Interviewer: The target is the hydrogenase maturation nickel metallochaperone HypA from the Parcubacteria group, or possibly one domain of it. Its sequence is: MHDIHVANKVYKLVLEYAQKTGLKIVKKVEIDLGSITEHGANISAENLEFNLKMLGRDFFPDDVQINISKVTGSDWKLVSISGD

The starting binder is a nanobody, numbered sequentially rather than by an antibody scheme: QVKLEESGGGSVQTGGSLRLTCAASGRTSSLKMVGWFRQAPGKEREFVSGIFLVIGSTGYADSVKGRFTISRDNAKNTVDLQMNSLKPEDTAIYYCAAEPGLTDSWKESNFAYWGQGTQVTVSS

In silico complex, binder last:
């Protein structure tokens, strides 16, 4: 249950962007993560990565790179989405 | 890097229409989001409408839903805001903002580039 709400939003945008740009395989996702609280706790980079890989286990390749940088502010942002 | 220029502002009577255009120049191919914001005298700048340039989805503030329509022209690197059924409370400076990253929040802090603004005045 933890942190899945933000992960769902991020995953939805990754899927929509990949579809609109014709990416067959998403190999790398770069995310800036601010201080976001869900259920009384800040979302960690590790939990966000874990939840994204679980949500996308039938979509992402096994070796997908999900790089998350902690930044100032209170929002998240997809910095880049790349692949083939 | 990116320059934004708004046009189409002016004065109209209540019930009138205006079309604002945001023209982007420079390294525009990286842009993923465009938003319109407005600031009325004595008030904080507020979100009006936004569009995801690649995905195509749009968003609207509740106060403008059904009256304003945002659209894009990727070939011209422009985003338009069609404003219909204008009211005196729509009077404000309207700003175009653009962002190379992708998020699902229209907060002004999420936008890297800003235009100079264009005045819209709606008279009774």
């Amino acid at each position: 249950m933890h942190d899945i709400h933000v992960a769902n939003k991020v995953y939805k945008l990754v899927l929509e962007y990949a579809q609109k740009t014709g990416l067959k395989i998403v190999k790398k996702v770069e995310i800036d993560l601010g201080s976001i609280t869900e259920h009384g706790a800040n979302i960690s980079a590790e939990n966000l990565e874990f939840n994204l890989k679980m949500l996308g286990r039938d979509f992402f390749p096994d070796d997908v790179q999900i790089n998350i940088s902690k930044v100032t502010g209170s929002d998240w942002k997809l910095v880049s989405i790349s692949g083939d | 890097q990116v320059k934004l220029e708004e046009s189409g502002g002016g004065s109209v009577q209540t019930g009138g229409s205006l079309r604002l255009t945001c023209a982007a120049s420079g390294r525009t191919s990286s842009l993923k989001m465009v938003g319109w914001f407005r600031q009325a005298p004595g008030k904080e700048r507020e979100f009006v409408s936004g569009i995801f340039l690649v995905i195509g989805s749009t968003g609207y503030a509740d106060s403008v839903k059904g009256r304003f329509t945002i659209s894009r022209d990727n070939a011209k690197n422009t985003v338009d805001l069609q404003m219909n059924s204008l009211k005196p409370e729509d009077t404000a400076i309207y700003y175009c903002a653009a962002e190379p990253g992708l998020t699902d929040s229209w907060k002004e802090s999420n936008f890297a580039y800003w235009g100079q603004g264009t005045q819209v005045t709606v008279s009774s």

How does it sit?

Designer: Its CDR3 runs along the target's strand at W76 to L78, pairing backbones with L78 and forming salt bridges to target K9, D75 and K77. CDR1 and CDR2 rest against the target's helix at E16 and Y17. Every structure and every gain, loss or tie described here is computed, not measured.

Interviewer: The first step is E99R in CDR3, where the glutamate packs on target K77 and forms a salt bridge with it. What happens?

Designer: The predicted effect is strongly negative, and no reliable pose emerges. Arginine would face the lysine with another positive charge, probably turning attraction into repulsion.

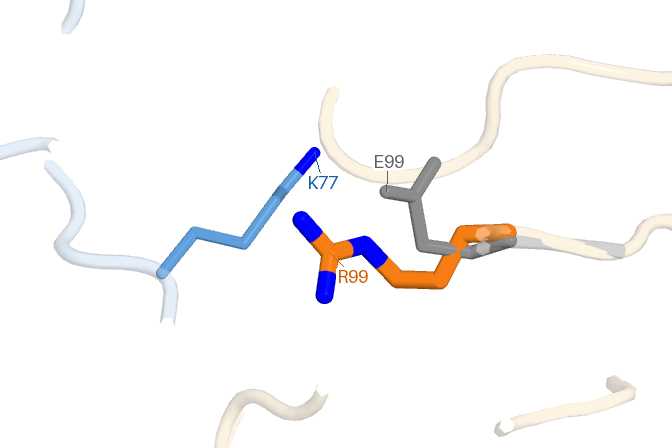
E99R laid onto the earlier design's pose beside target K77, with the old side chain gray, the new one orange and target residues blue. Each close-up shows one of several predicted models, with close polar atoms joined by dashes; the text follows the consensus of the predictions, so the two can differ.

Interviewer: What about G101A? This CDR3 glycine only grazes target K77 and L78.

Designer: Computed binding goes up, making this the best design so far. The alanine packs on target K77, as does binder N110, although N110 loses its hydrogen bond to target D75 and binder L102 leaves target L13. The added methyl probably fills a small gap and may steady the loop.

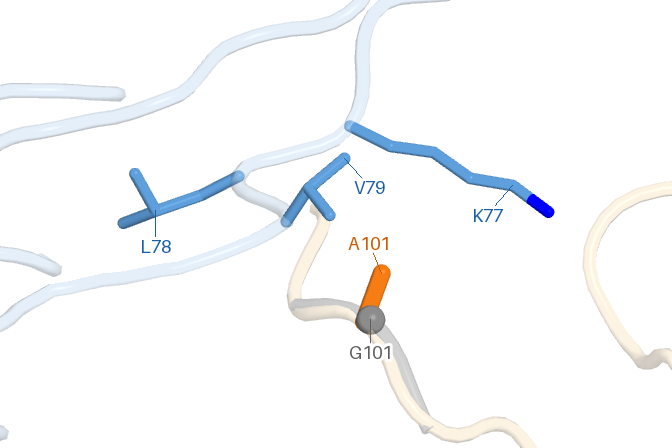
G101A with target K77, L78 and V79.

Interviewer: With A101 kept, the next mutation is L102I. The leucine packs on target Y17 and L78 and makes the backbone hydrogen bond to L78.

Designer: It is predicted to bind far worse. Isoleucine keeps that bond and touches target L13 and Y17, but no longer packs on L78. Branching close to the backbone may suit this space between helix and strand poorly.

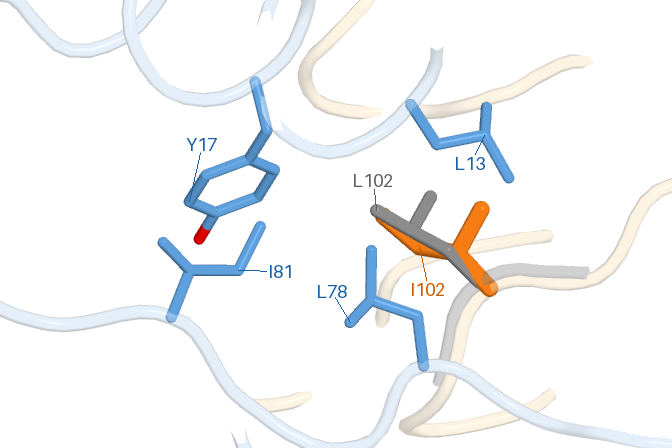
L102I with target L13, Y17, L78 and I81.

Interviewer: And E99S, at the glutamate paired with target K77?

Designer: Predicted affinity is much lower. Serine makes no lasting contact, and binder N110 loses its backbone hydrogen bond to K77. Since removing the charge and reversing it both hurt, the salt bridge itself seems important.

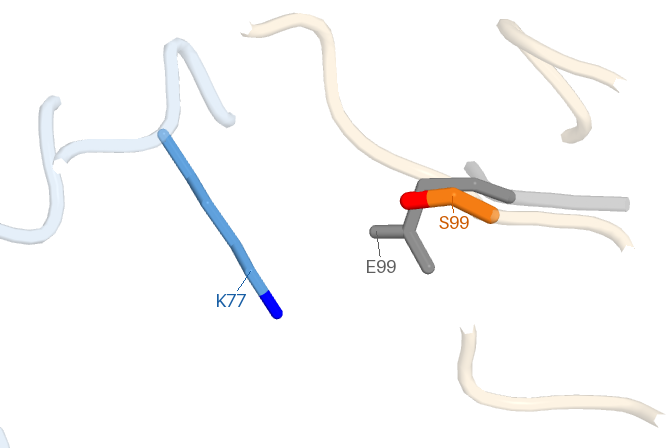
E99S with target K77.

Interviewer: How does S105D fare? That CDR3 serine just brushes target D75.

Designer: The predicted effect is negative. The new aspartate lies close to D75, and the two negative charges probably repel.

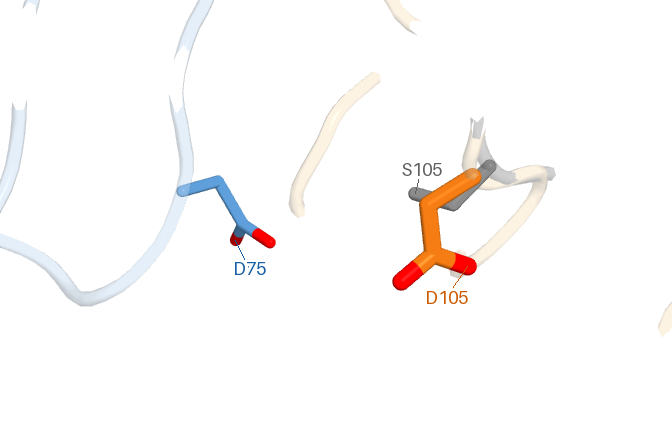
S105D with target D75.

Interviewer: What does L102P do to the leucine's hold on target Y17 and L78?

Designer: Computed binding goes down sharply. Yet proline packs on target L13, Y17 and L78 and keeps a backbone hydrogen bond to L78, so the contacts don't explain the drop. Its rigid ring may strain the loop.

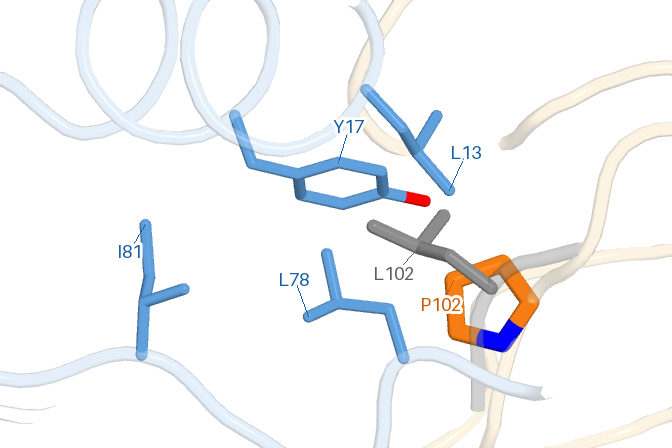
L102P with target L13, Y17, L78 and I81.

Interviewer: Next is T103S in CDR3. The threonine hydrogen-bonds to the backbone of target W76 and packs on W76 and K77.

Designer: This variant is predicted to bind worse. Serine only skims target L13, D75 and W76, and the hydrogen bond disappears even though a hydroxyl remains. Threonine's methyl may help hold that hydroxyl in position.

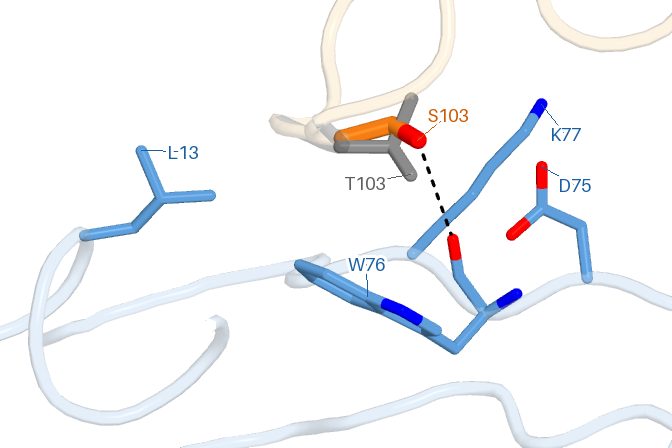
T103S with target L13, D75, W76 and K77.

Interviewer: Over in CDR2, I55 packs on target E16. What comes of I55V?

Designer: Predicted affinity is far lower. Valine still packs on E16, so the contacts offer no clear explanation. The shorter side chain may cover the helix less well.

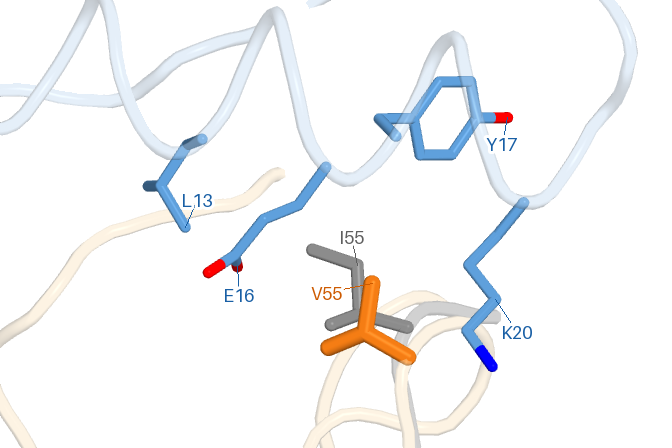
I55V with target L13, E16, Y17 and K20.

Interviewer: And L102Y, replacing the leucine that lies against target Y17 and L78?

Designer: The predicted effect is positive, and G101A/L102Y becomes the best design so far. Tyrosine keeps both contacts and the backbone bond, and also reaches target I81. Binder K32 trades its packing on target Y17 for a hydrogen bond to the backbone of V79, while binder I55 and A101 pick up target L13 and V79 respectively. The larger ring probably fills the space between helix and strand more fully.

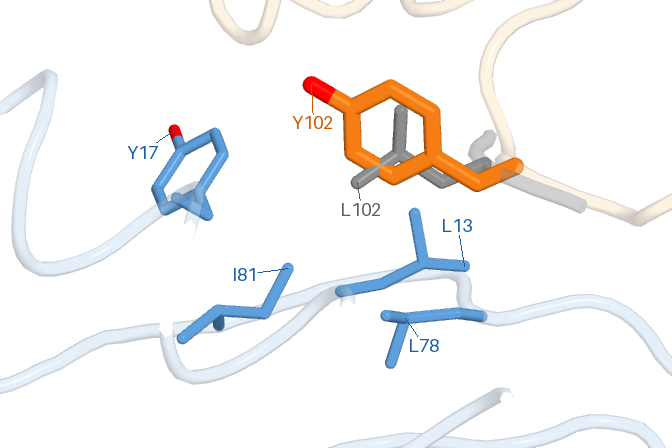
L102Y with target L13, Y17, L78 and I81.

Interviewer: Building on that, what about D104L? This CDR3 aspartate packs on target K9 and W76 and forms a salt bridge with K9.

Designer: Computed binding goes down steeply, with no trustworthy pose. Leucine is similar in size but cannot pair with the lysine's charge, which is the likely cause.

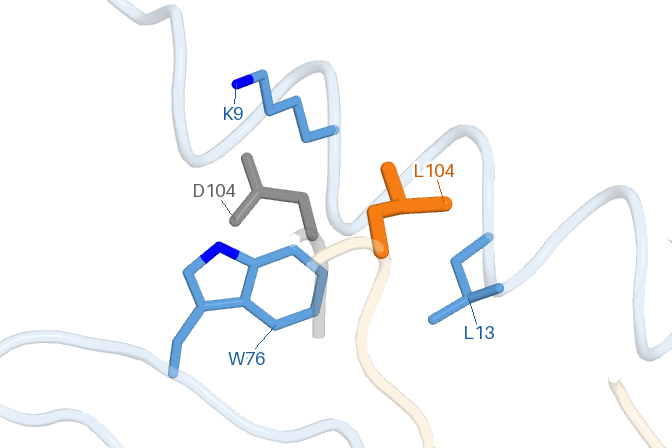
D104L with target K9, L13 and W76.

Interviewer: Then comes V54G in CDR2, where the valine packs on target Y17.

Designer: It is predicted to bind much worse. Glycine manages only a faint touch on target K20. Binder K32 also loses its bond to target V79, and binder Y102 loses target I81, suggesting that the valine helps seat the wider interface.

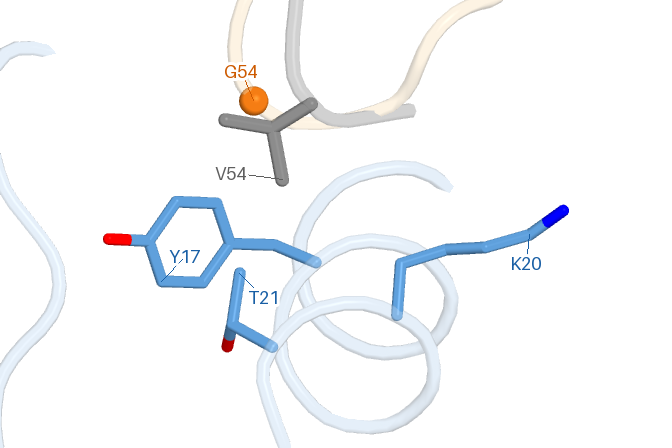
V54G with target Y17, K20 and T21.

Interviewer: Nearby in CDR2, F52 packs on target L13. How does F52Y compare?

Designer: Predicted affinity is about the same, so phenylalanine stays. Tyrosine also packs on L13. The ring presumably does the work, with the hydroxyl adding little.

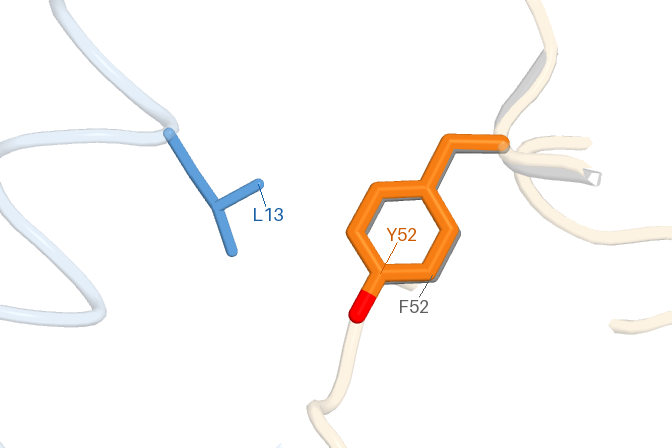
F52Y with target L13.

Interviewer: What happens with A101Y? The alanine now packs on target K77 and V79.

Designer: The predicted effect is heavily negative. Tyrosine touches target K77, L78 and V79, but the hydrogen bonds from binder K32 to V79 and binder N110 to K77 vanish, as does the contact of binder Y102 with target I81. There seems to be room for a methyl, while a ring displaces its neighbors.

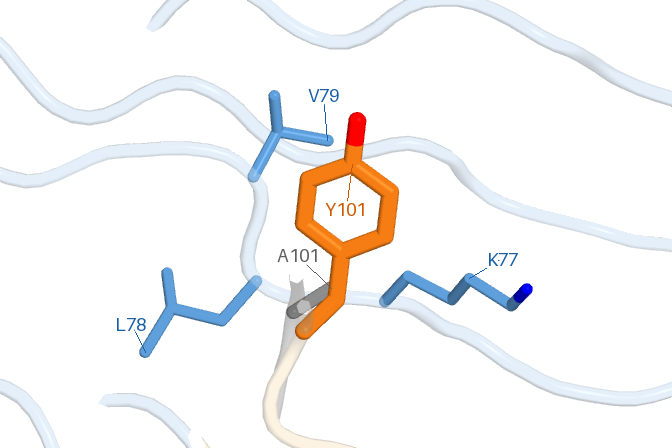
A101Y with target K77, L78 and V79.

Interviewer: And T103V, at the threonine bonded to the backbone of target W76?

Designer: Predicted affinity is drastically lower, and the pose is uncertain. Valine has threonine's shape without its hydroxyl. Taken with the serine result, this suggests the position needs both hydroxyl and methyl.

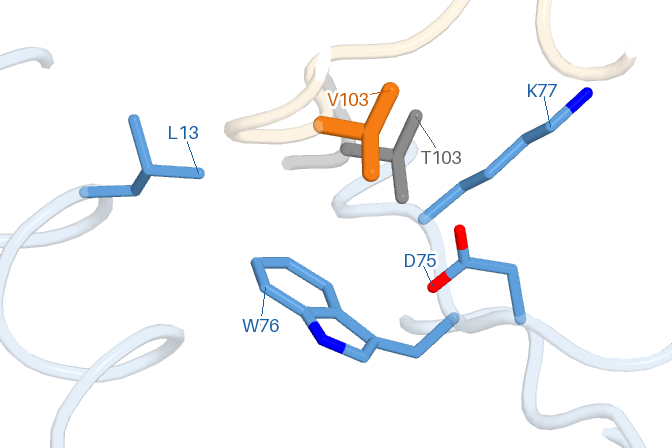
T103V with target L13, D75, W76 and K77.

Interviewer: The next step is Y102D. The tyrosine packs on target Y17, L78 and I81 and pairs backbones with L78.

Designer: Computed binding goes down a long way, leaving no dependable pose. Aspartate would put a short, charged side chain into a largely nonpolar space, probably filling little of it and paying to shed its water.

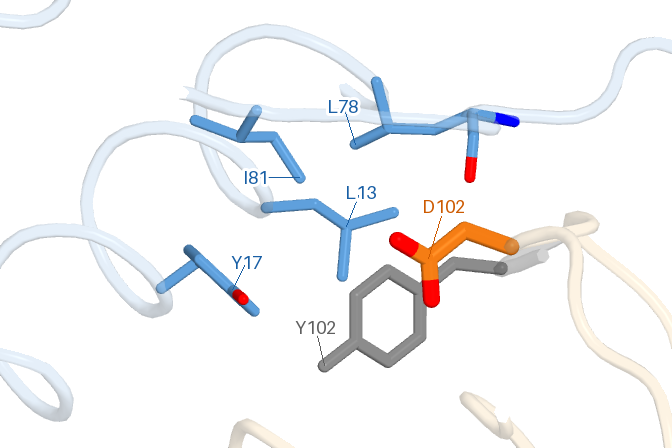
Y102D laid onto the earlier design's pose, with target L13, Y17, L78 and I81.

Interviewer: What about I55T, now that the isoleucine packs on target L13, E16 and Y17?

Designer: That is predicted to bind far worse. Threonine touches target E16 and K20 but gives up L13 and Y17. Binder Y102 loses its packing on target L78 and I81, and binder K32 its bond to V79. As with valine, the side chain may be too short, and this one is polar too.

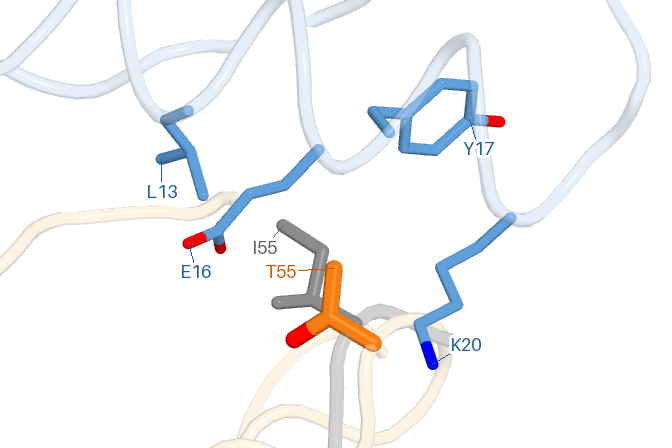
I55T with target L13, E16, Y17 and K20.

Interviewer: And P100I? This CDR3 proline hardly reaches target V79.

Designer: The predicted effect is negative. Isoleucine makes the same marginal contact, so the interface doesn't account for it. Proline may be helping to shape the loop.

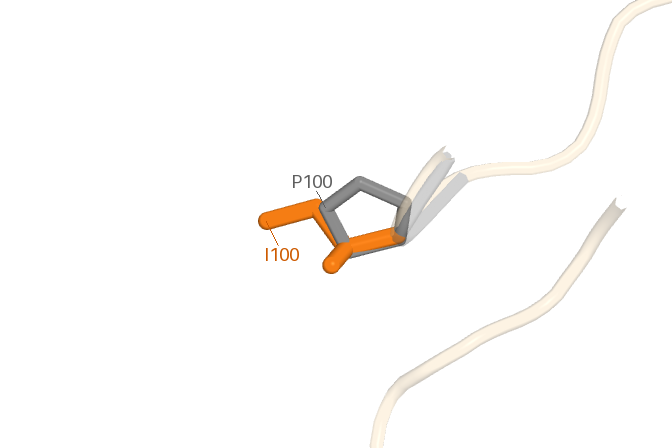
P100I, with no target residue close enough to be drawn.

Interviewer: Which design is best overall?

Designer: G101A/L102Y, which has a confidently modelled interface and is predicted to bind far better than the start. Its sequence is: QVKLEESGGGSVQTGGSLRLTCAASGRTSSLKMVGWFRQAPGKEREFVSGIFLVIGSTGYADSVKGRFTISRDNAKNTVDLQMNSLKPEDTAIYYCAAEPAYTDSWKESNFAYWGQGTQVTVSS

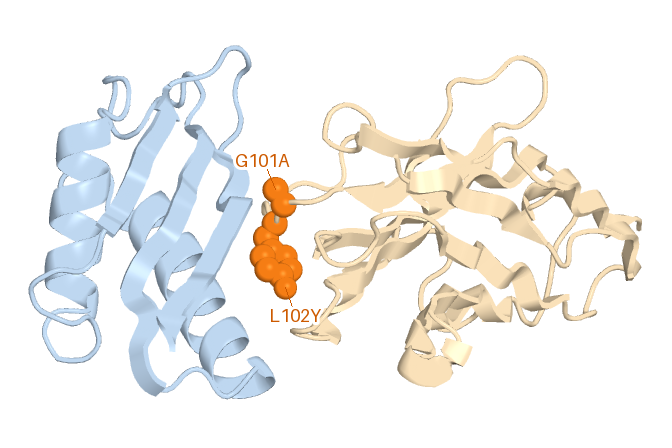
The whole final complex, with the target pale blue, the binder pale orange and the side chains that differ from the start as orange spheres.

Interviewer: So what does this target want from a binder?

Designer: The predictions favor a CDR3 fitted closely along the target's strand. That means alanine at binder position 101, tyrosine at 102 against target Y17, L78 and I81, and threonine at 103 bonded to the backbone of target W76, with proline retained at 100. Acidic side chains at binder 99 and 104 pair with target K77 and K9. On the helix, they favor nonpolar cover from CDR2: an aromatic ring at 52, valine at 54 and isoleucine at 55.

They disfavor like charges facing target K77 or D75, losing either acid, a bulky ring at 101, and smaller side chains at 54 or 55. They also argue against isoleucine, proline or aspartate at 102, and against even close relatives of threonine at 103.